Engineer: An arginine on a loop of the target, fungal tRNA(adenine(34)) deaminase, pairs with acidic side chains on our helical minibinder.

The target is: MDTGSPHLRWMEEAMTMAEEALAAGEVPVGCVFVREGSIIARARNRTNELRNATRHAELEAIDSILRDKELTSTISKYPLSNTMLYVTVEPCMMCASALRQMGIKEVYYGCGNDRFGGCGSVLGVNEMLDHPSHPPYRAIGGYLREEAILILRRFYITENTNAPVPKSKANRVLKTEILP

The starting binder is: DEIDELEELLEELIEADEEDLEEAEDKFHEFAKKLLKKNKGDKEIQIKVQDILTEYFYYHIRN

Here is the predicted structure of the unmutated complex.
């Protein structure tokens, strides 16, 4: 028996992508999209690498899905119908909105995003906005929450020791015990 | 108006270079948050803001 529910297994895959982002000097956010029990895309944060603030992990993966004609050959109006997202950090408002436009079925995330979170922390873009053609969706956090927080802390510690000037990041995490 | 300002902030975010990305992202998200809280229950504004939040596809989609 693996570590529990299939959601934890998929979140571990997302964490692997977050580790890749950390190694690349990016904010360590990773994600996988799952459809019918298979990963159809995975991505990590590449904001600095691509010099494009809109290229968060989720949007990178969506772009990859949309470019793949076999993944987008469904007859559904919504390219992400019947698709689950697993992401290490709560989607920002922009990503949450794009997921909604694409018809995502459900979202699972690790830790909250206190600064930009669009699935409840700042705004509930996923459920609370009224839109005639962008269906709402449920987002559930807490899957590998502590691990997601720890990898973010590793990034900020690494940034302080390796970067010439520490960048101002939203809500820098104070050194405290990690609480669930 | 405020919708036009949000669109301008999105464009600034899209065009921001590495040094300005975090500030541009903060400005855009903070303005969107204030606009939606100020206009709770206004369906027309909510629809327009949702459309703006997803507009990046017109600038960055490769399909």
């Amino acid at each position: 028996m693996d570590t529990g529910s299939p959601h934890l297994r998929w979140m571990e895959e997302a964490m692997t992508m977050a580790e890749e982002a950390l190694a690349a000097g990016e904010v360590p956010v990773g994600c996988v999209f799952v459809r019918e029990g298979s990963i159809i895309a995975r991505a990590r944060n590449r904001t600095n690498e691509l010099r494009n603030a809109t290229r968060h992990a989720e949007l990178e993966a969506i772009d990859s899905i949309l470019r793949d004609k076999e993944l987008t050959s469904t007859i559904s109006k919504y390219p992400l119908s019947n698709t689950m997202l697993y992401v290490t950090v709560e989607p920002c408002m922009m990503c949450a909105s794009a997921l909604r436009q694409m018809g995502i079925k459900e979202v699972y995330y690790g830790c909250g995003n206190d600064r930009f979170g669009g699935c409840g922390s700042v705004l509930g873009v996923n459920e609370m906005l009224d839109h005639p053609s962008h269906p709402p969706y449920r987002a559930i956090g807490g899957y590998l929450r502590e691990e997601a927080i720890l990898i973010l802390r590793r990034f900020y510690i690494t940034e302080n020791t390796n970067a010439p000037v520490p960048k101002s990041k939203a809500n820098r995490v104070l050194k405290t015990e990690i609480l669930p | 108006d405020e919708i036009d300002e949000l669109e301008e902030l999105l464009e600034e975010l899209i065009e921001a270079d590495e040094e300005d990305l975090e500030e541009a992202e903060d400005k855009f998200h903070e303005f969107a948050k204030k606009l939606l809280k100020k206009n709770k229950g206004d369906k027309e504004i909510q629809i327009k803001v949702q459309d703006i939040l997803t507009e990046y596809f017109y600038y960055h989609i490769r399909n």

Analyst: That is target Arg115. Every structure and binding outcome here is computed, not measured.

Engineer: Do the binder swaps glutamate 18 to isoleucine, glutamine 50 to tryptophan and phenylalanine 57 to histidine reduce affinity?

Analyst: No, predicted affinity holds. On helix 3, Trp50 trades some hydrogen bonding for packing on target Val125 and Leu129, while His57 loses the hydrophobic contacts with target Ile62, Ala98 and Met102. Ile18 reaches target Asn48. Gains may offset losses.

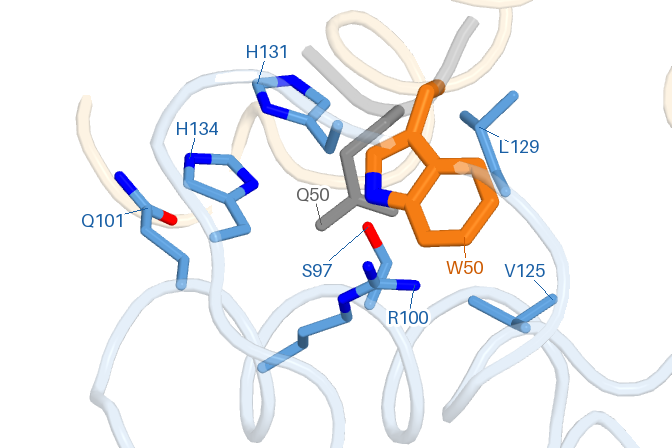
Glutamine 50 to tryptophan near target Ser97 and Leu129, with the old side chain gray, the new orange and the target blue. Only one of the repeated predictions is pictured each time, with dashes for its possible hydrogen bonds; only those that persist from model to model count as bonds in the text.

Engineer: How would a variant with leucine 10 to phenylalanine and leucine 21 to glutamate fare?

Analyst: Likely on par with the parent sequence. Phe10, on helix 1, only grazes target Met94, and Glu21 settles against target Ala53, which leucine merely brushed.

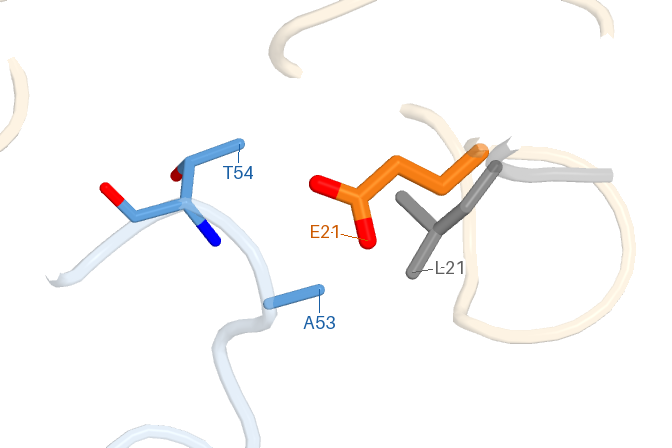
Leucine 21 to glutamate near target Ala53 and Thr54, with the old binder overlaid on the new pose.

Engineer: Do tyrosine 56 to lysine and arginine 62 to glutamate tend to improve or spoil binding?

Analyst: Neither, in the predictions. Lys56 keeps the tyrosine's contacts with target Thr54 and Met94, probably through its hydrocarbon stem. Position 62 has no steady contact either way.

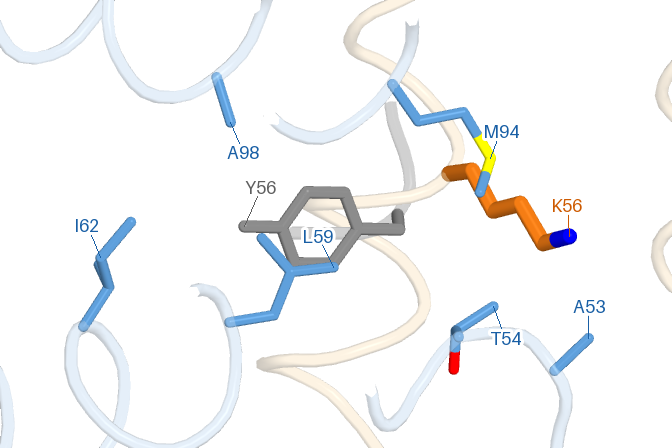
Tyrosine 56 to lysine beside target Thr54 and Met94.

Engineer: Estimate the effect of glutamate 25 to arginine, aspartate 26 to glutamine and asparagine 63 to arginine.

Analyst: They likely maintain binding. Helix 2 loses a hydrogen bond to target His56 and a salt bridge to Arg115, so neither seems essential. Arg25 and Gln26 rest on target Phe116; position 63 stays clear.

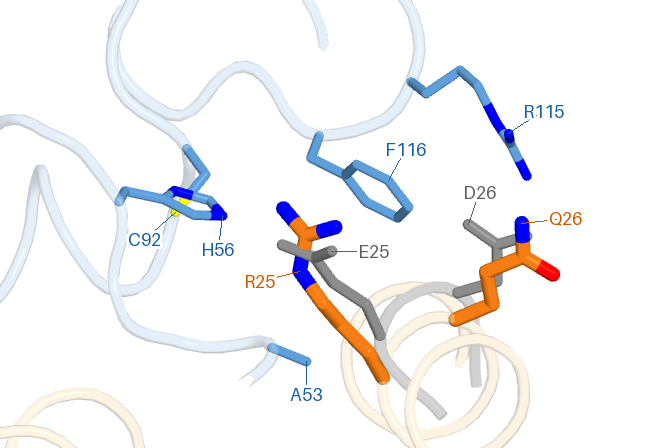
Glutamate 25 to arginine and aspartate 26 to glutamine near target His56, Arg115 and Phe116.

Engineer: Do glutamate 22 to tryptophan and glutamine 50 to histidine reduce affinity?

Analyst: No, it is predicted to stay level. Trp22 gives up a salt bridge to target Arg115, but His50 preserves hydrogen bonds to target Ser97 and His134.

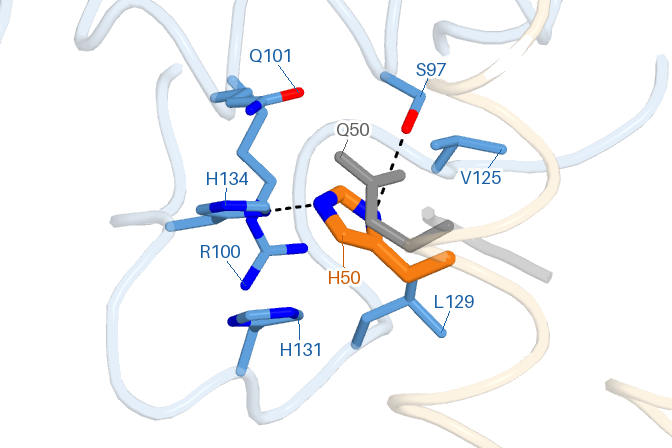
Glutamine 50 to histidine near target Ser97, His131 and His134.

Engineer: How would leucine 36 to glutamine, aspartate 51 to asparagine and leucine 53 to alanine fare?

Analyst: Likely worse, with no reliable pose. In the parent sequence, Leu36 covers target Leu123 and Leu129, Asp51 hydrogen-bonds to target His131, and Leu53 meets target Ser97. Any of these could matter.

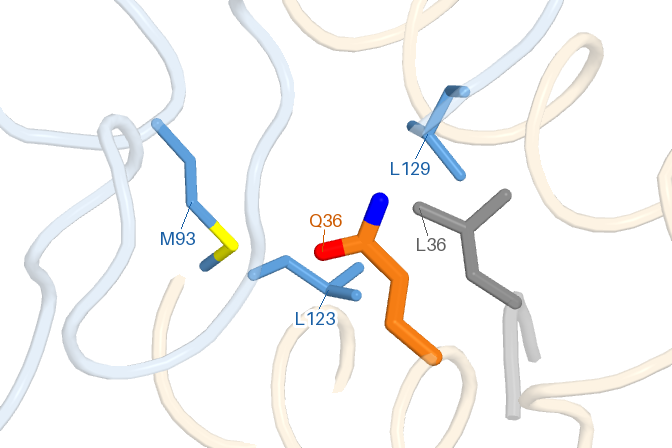
Leucine 36 to glutamine beside target Leu123 and Leu129.

Engineer: Do glutamine 50 to histidine, aspartate 51 to threonine and threonine 54 to glutamine help or spoil binding?

Analyst: They are predicted to spoil it, leaving the pose uncertain. His50 was tolerated earlier, so suspicion falls on replacing Asp51, or Thr54, which lay against target Gln101.

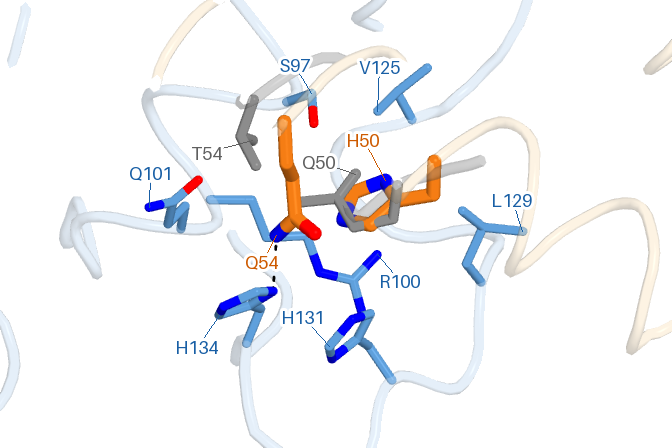
Glutamine 50 to histidine and threonine 54 to glutamine near target Ser97 and Gln101.

Engineer: Estimate the effect of glutamate 22 to aspartate and phenylalanine 57 to tryptophan.

Analyst: Binding likely holds. The larger ring adds target Leu59, Leu66 and a hydrogen bond to Asp63, without evident net benefit. Asp22 loses target Arg115, which binder Glu30 picks up.

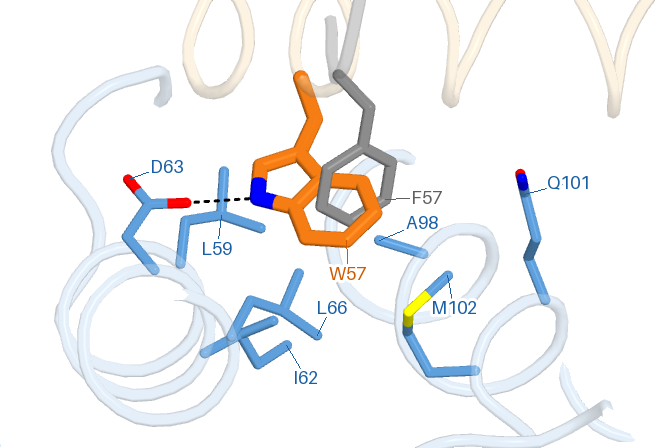
Phenylalanine 57 to tryptophan among target Leu59, Ile62, Asp63 and Leu66.

Engineer: Do leucine 13 to methionine, aspartate 26 to valine and isoleucine 47 to phenylalanine reduce affinity?

Analyst: No, the prediction is about the same. Met13 gains packing on target Ala53, Thr54 and Met94, and Phe47 adds target Asp130 to His131 and Pro132. Val26 forfeits the Arg115 salt bridge.

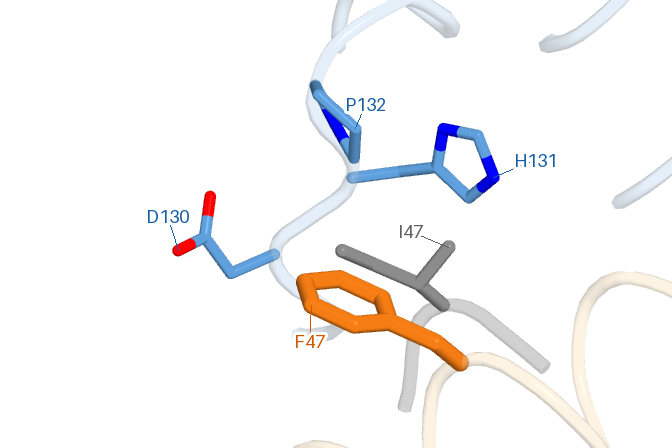
Isoleucine 47 to phenylalanine against target Asp130, His131 and Pro132.

Engineer: How would leucine 13 to phenylalanine, lysine 43 to tryptophan and aspartate 51 to glutamate fare?

Analyst: Likely worse, with no dependable pose. Leu13 was peripheral, but tryptophan cannot replace Lys43's salt bridge to target Asp130, and the longer glutamate may fit target His131 poorly.

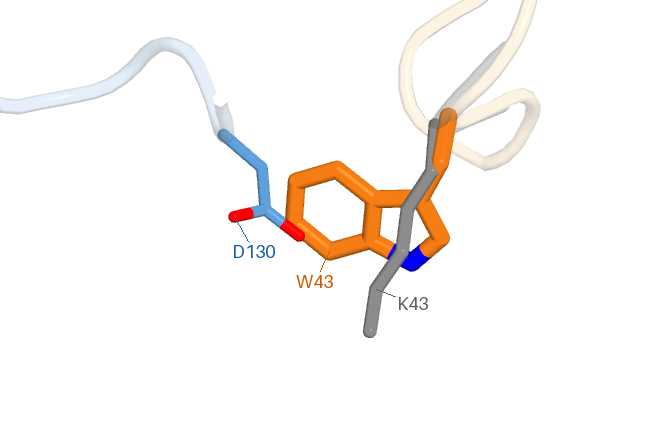
Lysine 43 to tryptophan near target Asp130, with the variant overlaid on the earlier pose.

Engineer: Do aspartate 51 to histidine and histidine 60 to serine improve or spoil binding?

Analyst: They are expected to spoil it, and the placement is again uncertain. His60 only skimmed the target around Thr54. Every variant replacing Asp51 has fallen behind, which implicates it, though it never changes alone.

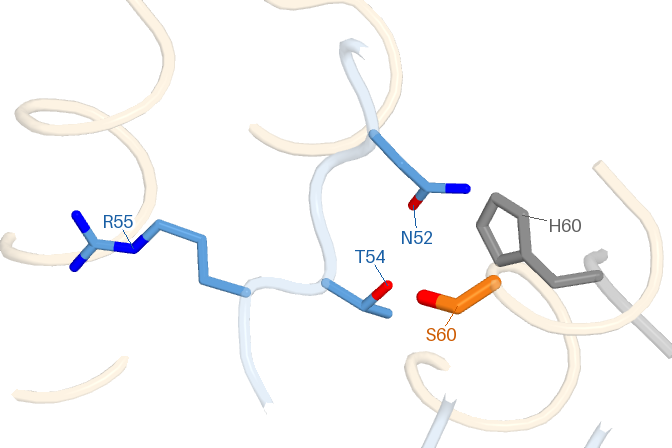
Histidine 60 to serine near target Asn52, Thr54 and Arg55.

Engineer: Estimate the effect of histidine 29 to methionine and histidine 60 to glutamine.

Analyst: They likely improve binding greatly, and this variant becomes the parent sequence. Met29, on helix 2, keeps target Met93 and Phe116 and adds Cys92 and Met94; a flexible, nonpolar chain plausibly suits that greasy patch. Gln60, on helix 3, now hydrogen-bonds to target Thr54 and, through a backbone contact, Arg55. Binder Glu30 and Lys33 also engage Arg115. Neither swap can take sole credit.

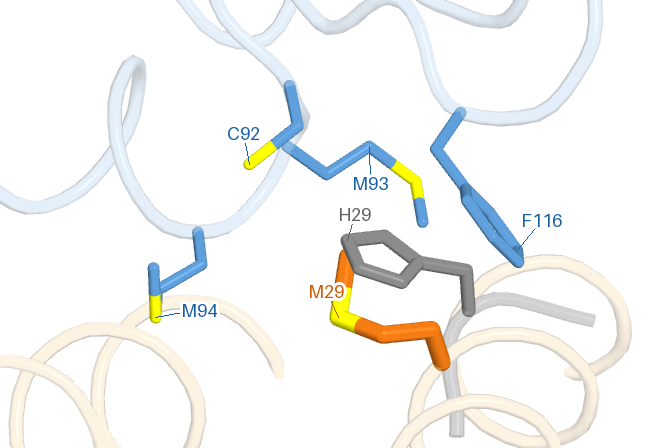
Histidine 29 to methionine against target Cys92, Met93, Met94 and Phe116.

Engineer: Do leucine 21 to alanine, glutamine 50 to arginine and tyrosine 56 to tryptophan reduce affinity?

Analyst: No, it is modelled as level with the new parent sequence. Arg50 bonds to the target backbone at Val125 and Met128 but approaches the like-charged Arg100. Trp56 adds target Thr54, and Ala21 stays marginal. Asp51 loses its bond to target His131, so that bond alone may not explain its apparent importance.

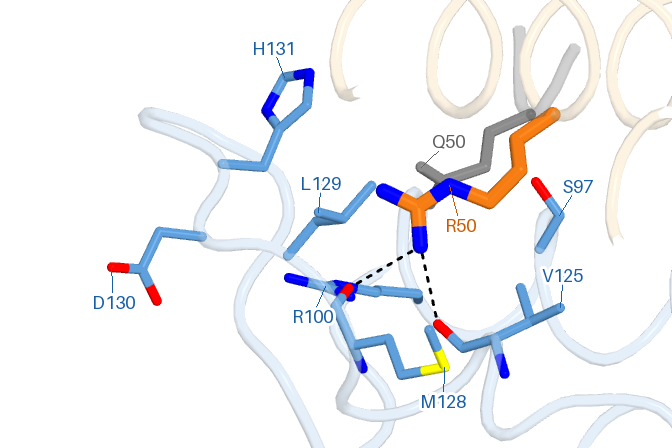
Glutamine 50 to arginine near target Arg100, Val125 and Met128.

Engineer: How would glutamate 22 to valine and threonine 54 to glutamine fare?

Analyst: Likely far worse. Glu22 was hardly in contact by now. Gln54 keeps bonding to target Ser97 and adds His134 but leaves Ala98, while binder Gln50 loses target Leu129 and Asp130. The longer side chain may crowd its neighbours.

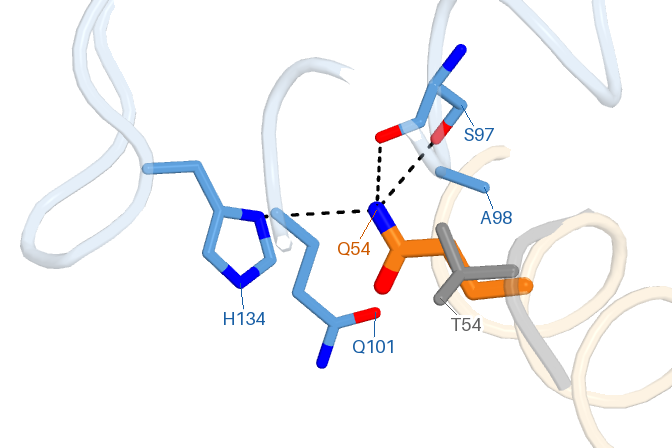
Threonine 54 to glutamine near target Ser97, Ala98 and His134.

Engineer: Do glutamine 50 to phenylalanine and leucine 53 to tyrosine improve or spoil binding?

Analyst: They are predicted to spoil it badly, with no trustworthy pose. Position 50 accepted rings earlier, though ones able to hydrogen-bond. Tyrosine may also be too bulky where Leu53 nestled against target Met93 and Met94.

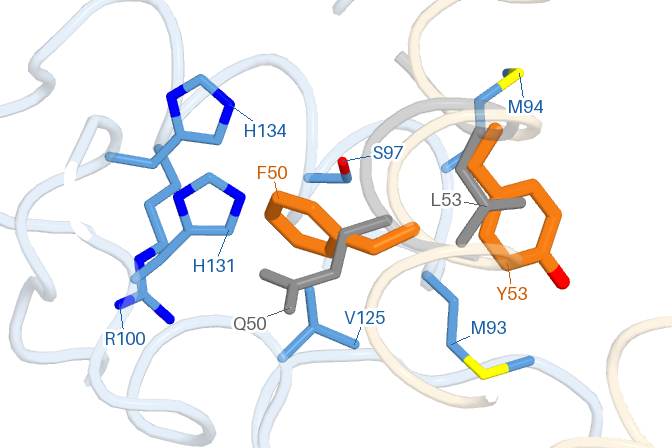
Glutamine 50 to phenylalanine and leucine 53 to tyrosine near target Met93, Met94 and His131.

Engineer: Estimate the effect of aspartate 26 to asparagine, threonine 54 to valine and phenylalanine 57 to alanine.

Analyst: They likely improve binding, and all are kept. Asn26 drops the Arg115 salt bridge, Val54 loses hydrogen bonds but packs on target Ser97 and Gln101, and Ala57 retains only target Met94 from a broad hydrophobic patch. These losses don't explain the gain. Perhaps less bulk lets helix 3 settle, since Gln60 engages target Thr54 more fully.

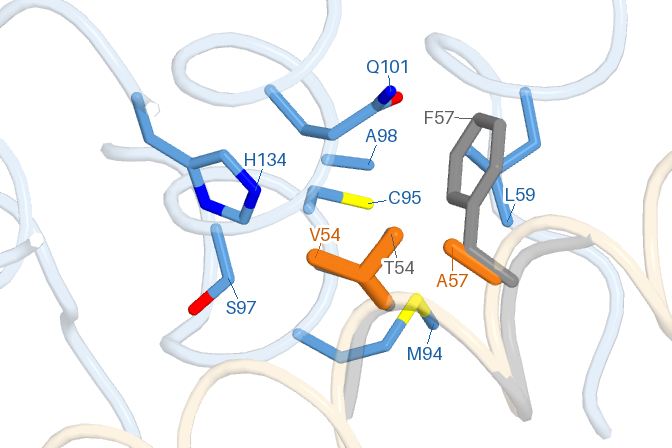
Phenylalanine 57 to alanine and threonine 54 to valine near target Met94, Ser97 and Gln101.

Engineer: Which design comes out best?

Analyst: The one carrying Asn26, Met29, Val54, Ala57 and Gln60, predicted to bind far better than the start, with a confidently modelled interface.

Its sequence is: DEIDELEELLEELIEADEEDLEEAENKFMEFAKKLLKKNKGDKEIQIKVQDILVEYAYYQIRN

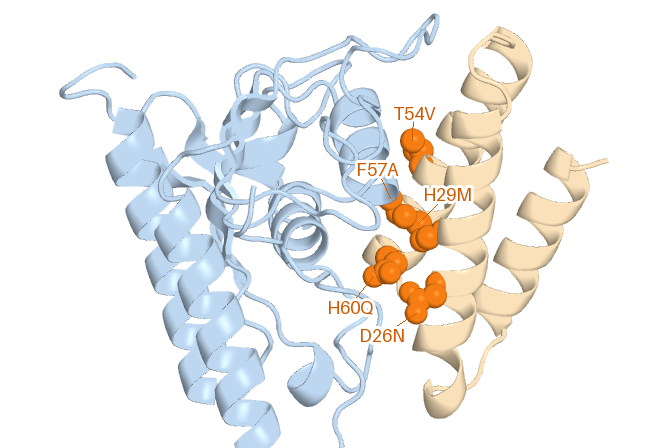
The final complex, with the target pale blue, the binder pale orange and the changed side chains as orange spheres.

Engineer: What does this target want from a binder?

Analyst: The predictions favor a nonpolar core, with binder Met29 and Leu53 on target Met93 and Met94, and Leu36 on target Leu123 and Leu129. Around it, they favor polar partners: Gln60 for target Thr54, Glu30 for Arg115, Lys43 for Asp130 and Asp51 for His131. Position 50 tolerates varied hydrogen-bonding side chains, compact valine suits 54, and 57 needs no ring. Though the swaps were never isolated, the predictions argue against replacing Asp51, putting glutamine at 54, or moving 53 to alanine or tyrosine.